# Side-chain changes in a minibinder against a bacterial PIN domain protein

The target is a bacterial PIN domain-containing protein, or possibly one domain of it.

Target sequence: MTFSSCLTNQNNVIVLDASVIINLLATANASAILQALKSDLVVTGNVVREIDQGLANGRPESKHLAELIDARVLRMEELAGPSLEHFFDMVSGHTSDSLGDGEAATLAFAYSNGFCAAIDEKKATRIAGERFEAMKLVTTIDILAYKPVQALLGHEVLGNATLQALQVARMQVRPHQFDWVAQLIGADNLAECASLKKLARRRIESLGTTIPTSSVDTRRLPS

Starting minibinder (93 residues): MKLRKLSKKEKEEIREEVRKRLLKPFRNEMQLIGSNKVSEDMSIEEMEELAYEEMARHPLSEKEKEATEDFLKQMEKAFEKQVKKLLKERRKQ

Predicted structure:
């Protein structure tokens, strides 16, 4: 199984949504992971303020984000001109397409500048695909699976980092990413992730409803 | 397809729908400049009036004032654009 990734393209700038930042911070490896991308990394002021407002209840994300910005691992940018226009187009549209201000700002900034957007939410990905032809999108899992990140952390550290994002930040896993995540964190840890239990059950039910030609084609055996 | 005429009530319902969608971004902008005076029933015109009053009351740099004015300009533009779009769509039903 392969993950689509704009991370393989040269000269990408990546604009990070709040969920991606929160997931990476939960890994306790955010600075190292982000630096391994070797890309210019942007966070909008809308996302910074969202993290400041919604996560102040004893969670350290606001402080850690500020440290990443102060260290210039990320740079903060404000919407203006064309990006602000695109932002308003998204937030003034149908309520069935409701995006948080951070998601709309991330997509608007990325689109108006021709940058990649890092978005975990399926709804935001769908809206981006409907509105913006050819916009490059990645998820936190795409970032974790990026070869230089895997090489940097190694299997054990990457597995623990991924597990922390799942348990602490409730990182979303898409169906095509499930096998990679499950193999990485292992069966015991998989059983402890409530959100993954639903995906695991669906995978088992899907396999159980197929006619078992399973497994071994005896016509190919030499005996 | 024939376009039907819309009642005054239908036009007002569409404008109210779009107004509600813009309320949250506007409240966030006012909080950024230090204001908590946004009410749920403000018209777009009332939102603009509040913003200018609050810009005068708060110590903002010229860059911050320009950013808020750009926000208000784009908000009003988006309101009219989306209302026109929804009216056109409703007339096609």
């Amino acid at each position: 199984m392969t993950f689509s990734s704009c991370l393989t393209n040269q000269n990408n700038v990546i604009v990070l949504d709040a969920s991606v930042i929160i997931n990476l911070l939960a890994t306790a490896n955010a600075s190292a992971i982000l630096q391994a991308l070797k890309s210019d990394l942007v966070v909008t002021g809308n996302v910074v303020r969202e993290i400041d407002q919604g996560l102040a209840n004893g969670r350290p994300e606001s402080k850690h984000l500020a440290e990443l910005i102060d260290a210039r691992v990320l740079r903060m940018e404000e919407l203006a001109g064309p990006s602000l226009e695109h932002f308003f187009d998204m937030v003034s549209g149908h309520t069935s397409d409701s995006l948080g201000d951070g998601e709309a700002a991330t997509l608007a900034f990325a689109y108006s500048n021709g940058f990649c957007a890092a978005i975990d939410e399926k709804k935001a990905t769908r809206i981006a695909g409907e509105r913006f032809e050819a916009m490059k999108l990645v998820t936190t899992i795409d970032i974790l699976a990026y070869k230089p990140v895997q090489a940097l952390l190694g299997h054990e550290v990457l597995g623990n980092a991924t597990l922390q994002a799942l348990q602490v930040a409730r990182m979303q896993v898409r169906p095509h990413q499930f096998d990679w995540v499950a193999q990485l964190i292992g069966a015991d840890n998989l059983a402890e992730c409530a959100s993954l239990k639903k995906l695991a059950r669906r995978r088992i039910e899907s396999l159980g409803t197929t006619i078992p030609t399973s497994s071994v084609d005896t016509r190919r055996l030499p005996s | 397809m024939k376009l039907r005429k819309l009642s005054k009530k239908e036009k007002e319902e569409i404008r109210e729908e779009v107004r509600k969608r813009l309320l949250k971004p506007f409240r966030n902008e006012m909080q950024l400049i230090g204001s908590n005076k946004v009410s749920e029933d403000m018209s777009i015109e009332e939102m603009e009036e509040l913003a200018y009053e609050e810009m005068a009351r708060h110590p903002l740099s010229e860059k911050e004032k320009e950013a808020t004015e750009d926000f208000l300009k784009q908000m009003e533009k988006a309101f009219e654009k989306q209302v026109k779009k929804l009216l056109k769509e409703r007339r096609k039903q």

The site is largely helical. Target L84, F87, F88 and V91 form a hydrophobic patch, bordered by charged R49, E78, E85, D89 and D101 and a loop containing G93 and H94. The binder meets it with helices 1 and 3. All structures and effects on binding described here come from computation, not experiment.

## 1. Q31N

Binder Q31, in helix 1, grazes target Q53. In our computational screen, Q31N is predicted to leave binding essentially unchanged. The shorter amide makes no stable contact, suggesting that the original one matters little. Q31 stays.

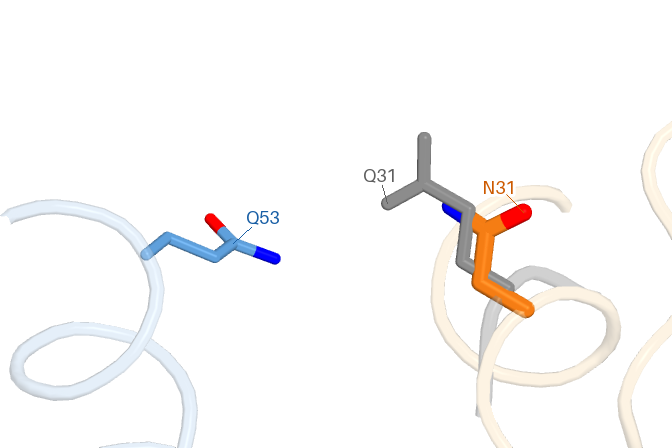
Q31N beside target Q53, with the old side chain gray, the new one orange and target residues blue. Only one of the repeated predictions is pictured each time, with dashes for its possible hydrogen bonds; the text goes by what most predictions agree on, which may be fewer bonds.

## 2. L32K

Binder L32, in helix 1, rests against target R49. If the binder takes on L32K, its predicted engagement is enhanced. Lysine keeps the R49 contact and adds a salt bridge to target E78, which probably outweighs the repulsion from R49. L32K is carried forward.

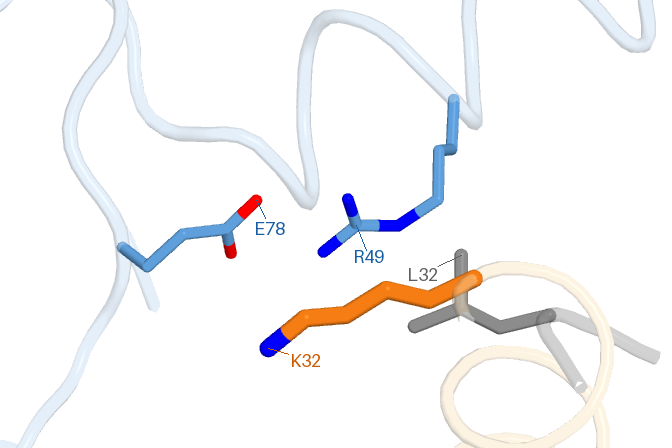
L32K with target R49 and E78.

## 3. E12K

Binder E12, in helix 1, has no lasting target contact. Judged against the best design so far, E12K confers no appreciable change in computed binding. Lysine also finds no partner, which may explain why charge reversal is tolerated. E12 stays.

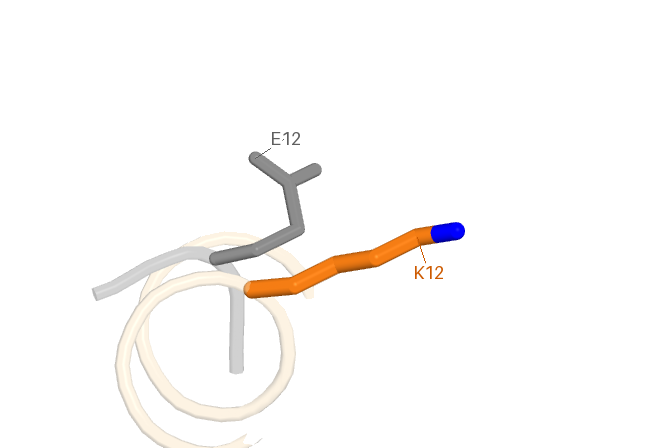
E12K, with no target residue near enough to draw.

## 4. Q82R

Binder Q82, in helix 3, lies against target S92. The Q82R form is predicted to grip the target less tightly. Arginine hydrogen-bonds to target D89 and S92 but approaches the like-charged target R131, while binder R21 loses its bond to the S92 backbone. These costs may exceed the gains, and Q82 stays.

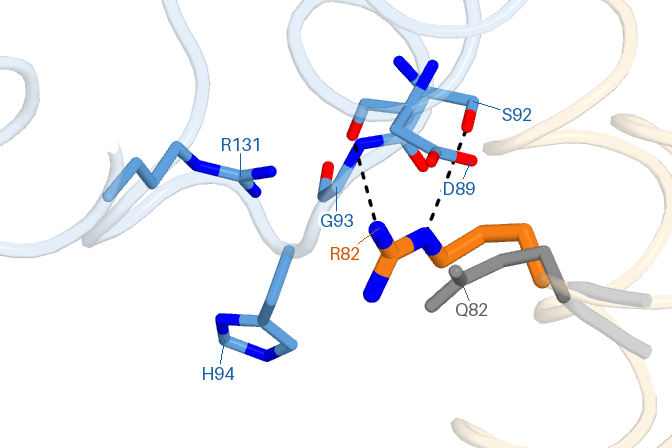
Q82R with target D89, S92, G93, H94 and R131.

## 5. K32E

Binder K32 touches target R49 and pairs with target E78. In our screen, K32E is predicted to weaken binding greatly. Glutamate forms a salt bridge with R49 but gives up E78. Together with L32K, this suggests that complementing E78 matters more than complementing R49. K32 is retained.

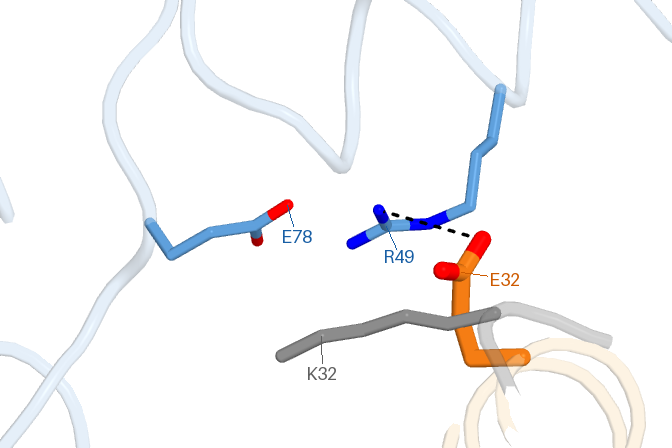
K32E with target R49 and E78.

## 6. P25L/F71M/L86M

Binder P25 contacts target F87, V91 and D101, binder F71 contacts target L84 and F88, and binder L86 has no regular partner. With P25L/F71M/L86M, engagement is expected to be severely impaired. The variant cannot be placed reliably on the target and is dropped. Disturbed hydrophobic packing is plausible, but no single change can be blamed.

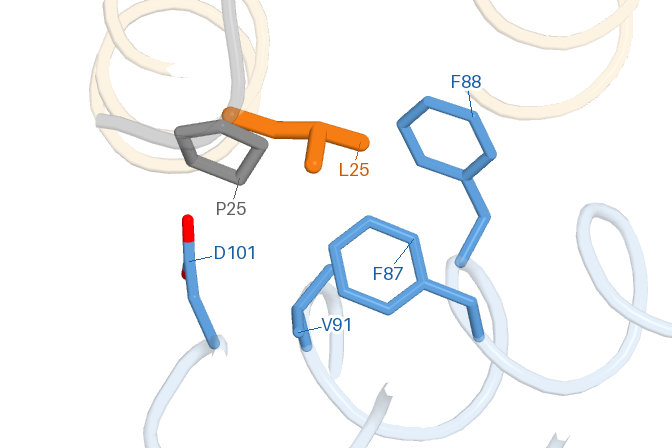
P25L laid onto the earlier design's pose, with target F87, F88, V91 and D101.

## 7. K24A/P25E/A78V

Binder K24 brushes target D101, binder P25 sits on target F87, V91 and D101, and binder A78 meets target F88. Relative to the best design so far, K24A/P25E/A78V confers greatly diminished predicted binding and is discarded. No dependable binding mode emerges. Glutamate may be unwelcome between hydrophobic residues and acidic D101, although its effect is not isolated.

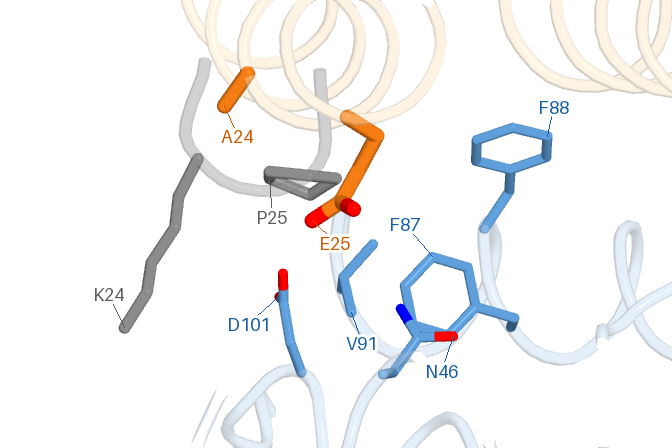
P25E and K24A with target N46, F87, F88, V91 and D101.

## 8. P25E/N28D/F71R

Binder P25 and F71 cover the hydrophobic patch, while binder N28 hydrogen-bonds to target Q53 and D101. The P25E/N28D/F71R form is predicted to bind far less tightly and is set aside. Its placement is uncertain, so the cost of burying charges and bringing acids toward D101 is only a possible explanation.

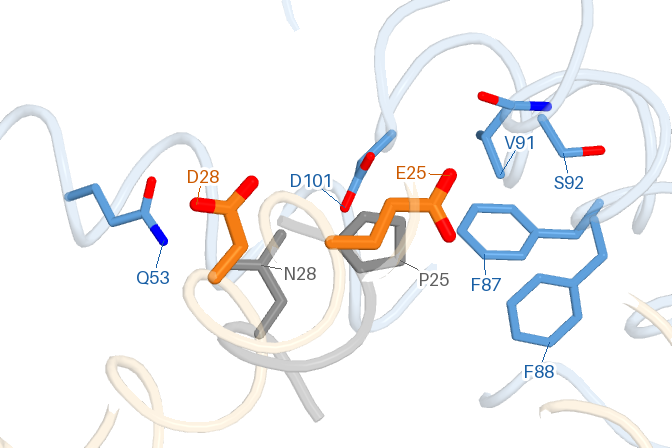
P25E and N28D laid onto the earlier design's pose, with target residues including Q53, F87, V91 and D101.

## 9. Q74V

Binder Q74, in helix 3, leans on target L84 and F88. Our screen predicts that Q74V strengthens binding. Valine touches both, along with target E85, although binder D70 loses its hold on target G81 and L84. A compact nonpolar group probably suits this surface better than an amide. Q74V joins L32K.

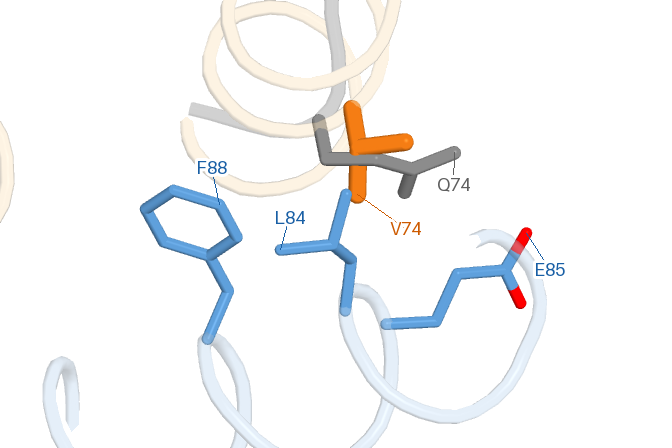
Q74V with target L84, E85 and F88.

## 10. L86F

Binder L86, in helix 3, makes no persistent target contact. If the binder takes on L86F, its modelled engagement is impaired. The ring reaches target G93 and H94, and binder R21 exchanges its hydrogen bond to the target S92 backbone for one to target T95. The added bulk may disturb R21, and L86 stays.

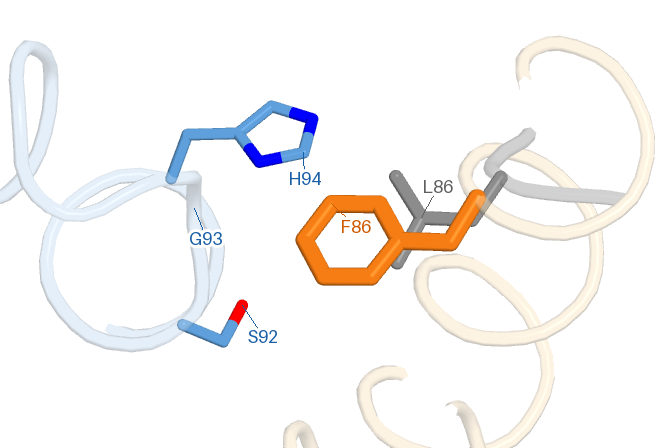
L86F with target S92, G93 and H94.

## 11. V74W

Binder V74 nestles against target L84, E85 and F88. Against the best design so far, V74W confers much weaker computed binding. Tryptophan keeps these neighbors and hydrogen-bonds to E85, but the binder shifts, separating its F71 from target F88 and its R21 from target G93. The indole seems too large, and V74 stays.

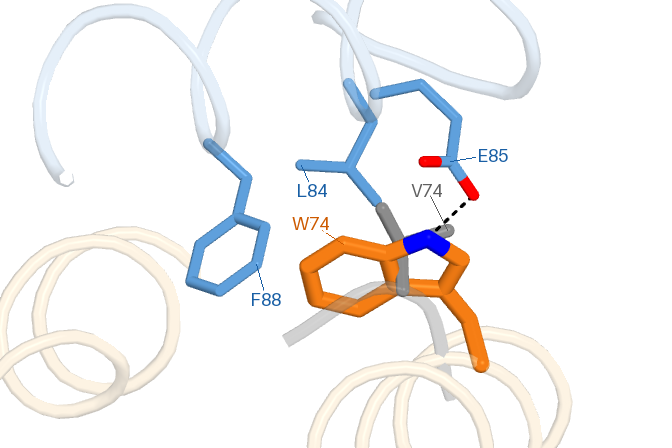
V74W with target L84, E85 and F88.

## 12. Q82R in the V74 background

Binder Q82 still contacts target S92. This time, the Q82R form is predicted to grip about as tightly as the best design so far. Arginine hydrogen-bonds to S92 and forms a salt bridge with target D89, but binder K81 loses its own bridge to D89, and target R131 remains close. Gains and losses appear to cancel, so Q82 stays.

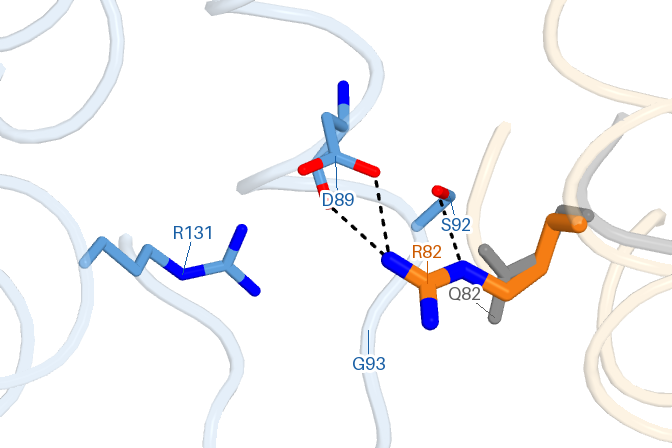
Q82R with target D89, S92, G93 and R131.

## 13. R21K/K81E/E89K

Binder R21 hydrogen-bonds to the backbone of target S92 and G93, binder K81 pairs with target D89, and binder E89 has no stable partner. In our screen, R21K/K81E/E89K is predicted to weaken binding sharply and is dropped. The complex cannot be modelled with confidence. Lysine may fail to reproduce arginine's hydrogen bonds, and binder E81 may repel D89, but these effects are not separated.

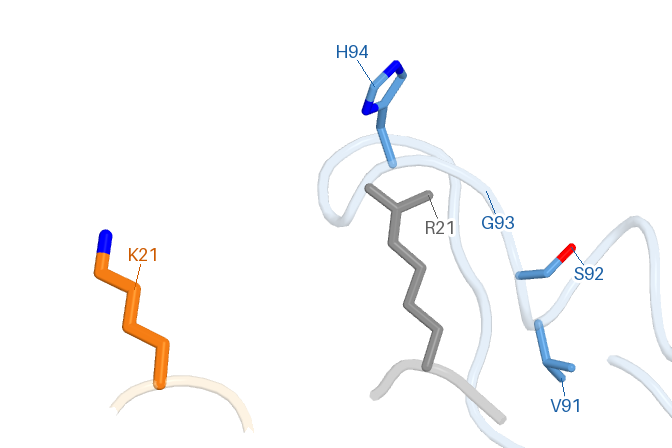
R21K laid onto the earlier design's pose, with target V91, S92, G93 and H94.

## 14. Q82L

Binder Q82 presents a polar side chain to target S92. With Q82L, engagement is expected to be strongly impaired. Leucine still touches S92, while binder R21 no longer rests on target G93. The position may prefer polarity, but these small differences do not explain so large an effect. Q82 stays.

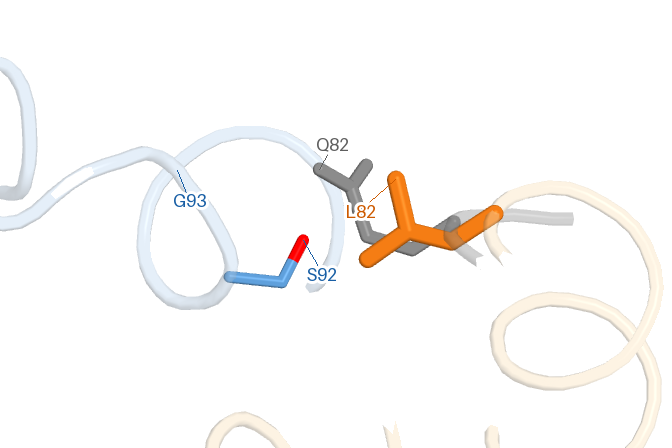
Q82L with target S92 and G93.

## 15. L22F/P25D/K81R

Binder L22 contacts target F88, binder P25 contacts target F87 and V91, and binder K81 bridges to target D89. Judged against the best design so far, L22F/P25D/K81R confers diminished predicted binding and is not kept. Binder F22 and R81 retain the old partners, but D25 moves onto F88, near the like-charged target D101. The binder shifts, and its R21 trades backbone hydrogen bonds for a salt bridge with D101. This rearrangement may account for the combined loss.

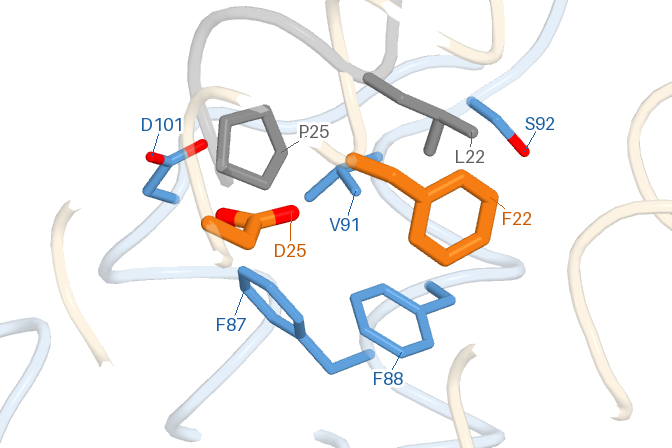
P25D and L22F with target F87, F88, V91, S92 and D101.

## 16. L22E

Binder L22, in helix 1, lies against target F88. The L22E form is predicted to hold the target far less tightly. No reliable complex is obtained, probably because a carboxylate is costly to bury against an aromatic ring. L22 stays.

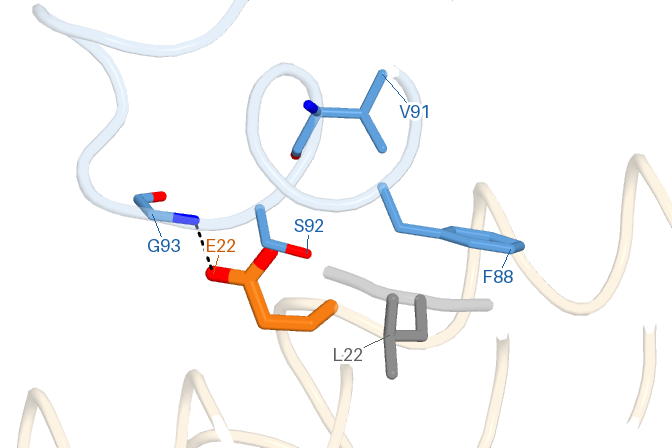
L22E with target F88, V91, S92 and G93.

## 17. E49K/A67Q/D70E

Binder E49 (helix 2) and A67 (helix 3) lack stable target contacts, and binder D70 only skims target L84. In our screen, E49K/A67Q/D70E is predicted to strengthen binding. Binder E70 reaches target A80 and L84 and hydrogen-bonds to the target G81 backbone. Binder Q67 grazes target E78, while binder K49 remains unengaged. Glutamate's extra length is a plausible contributor, though it is not tested alone. All three changes are kept.

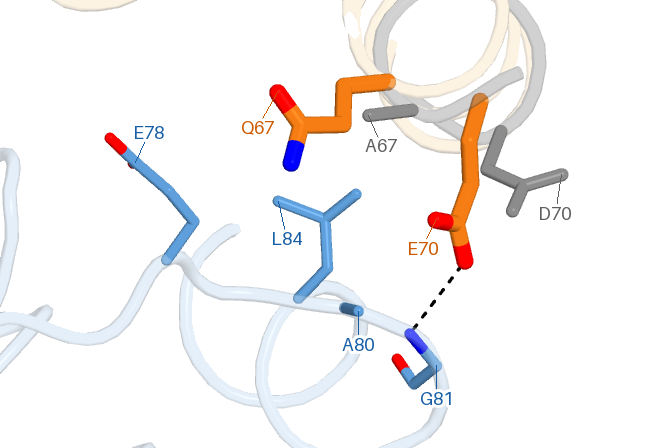
D70E and A67Q with target E78, A80, G81 and L84.

## 18. L22Q/N28Y/M75W

Binder L22 touches target F88 and S92, binder N28 hydrogen-bonds to target D101, and binder M75 touches F88. If the binder takes on L22Q/N28Y/M75W, its predicted engagement is greatly impaired. Binder Q22 bonds to S92 but leaves F88, binder Y28 exchanges D101 for target R49 and Q53, and binder W75 stays on F88. Lost nonpolar packing at position 22 may contribute, consistent with L22E. The variant is dropped.

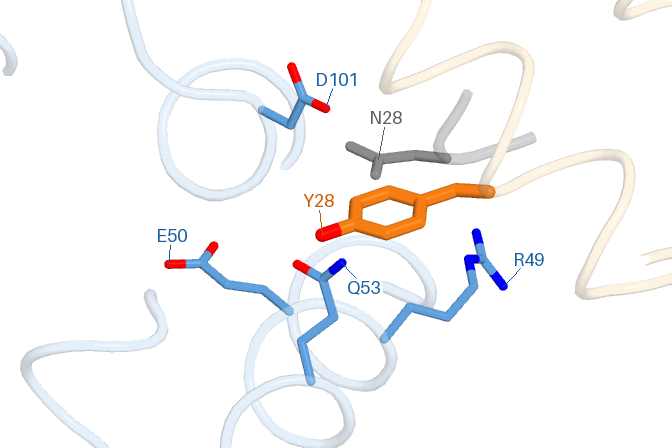
N28Y with target R49, E50, Q53 and D101.

## The resulting design and what the target favors

The best design overall is variant 17, L32K/E49K/A67Q/D70E/Q74V. It is predicted to bind far better than the starting design, with a confidently modelled interface.

Final sequence: MKLRKLSKKEKEEIREEVRKRLLKPFRNEMQKIGSNKVSEDMSIEEMEKLAYEEMARHPLSEKEKEQTEEFLKVMEKAFEKQVKKLLKERRKQ

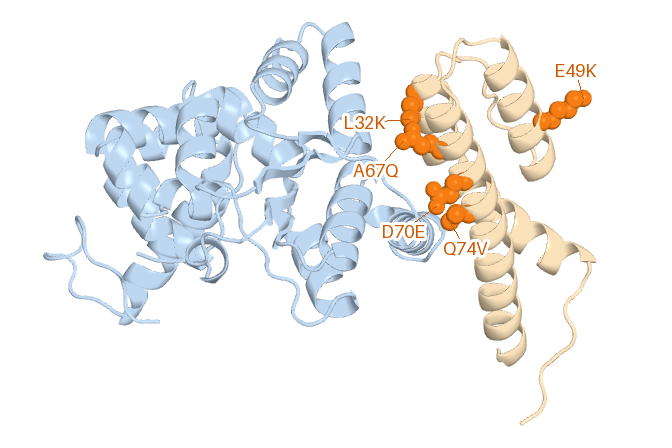
The final complex, with the target pale blue, the binder pale orange and side chains that differ from the start as orange spheres.

The predictions favor a nonpolar core, with binder L22, F71, V74, M75 and A78 around target F88, and binder P25 on target F87 and V91. Single changes support a hydrophobic residue at position 22 and a compact one at 74. The other core positions are varied only in combination.

At the rim, the predictions favor lysine at binder position 32 to pair with target E78, and glutamine at 82 beside target S92. The best design also uses binder R21 to hydrogen-bond to the target S92 and G93 backbone, binder N28 for target D101, binder K81 for target D89 and binder E70 for the target G81 backbone.

The predictions disfavor charge over the hydrophobic patch and, on the binder, an acid at 32, leucine at 82 and bulky aromatics at 74 or 86. Added contacts tend not to help when they displace binder R21 from the target backbone.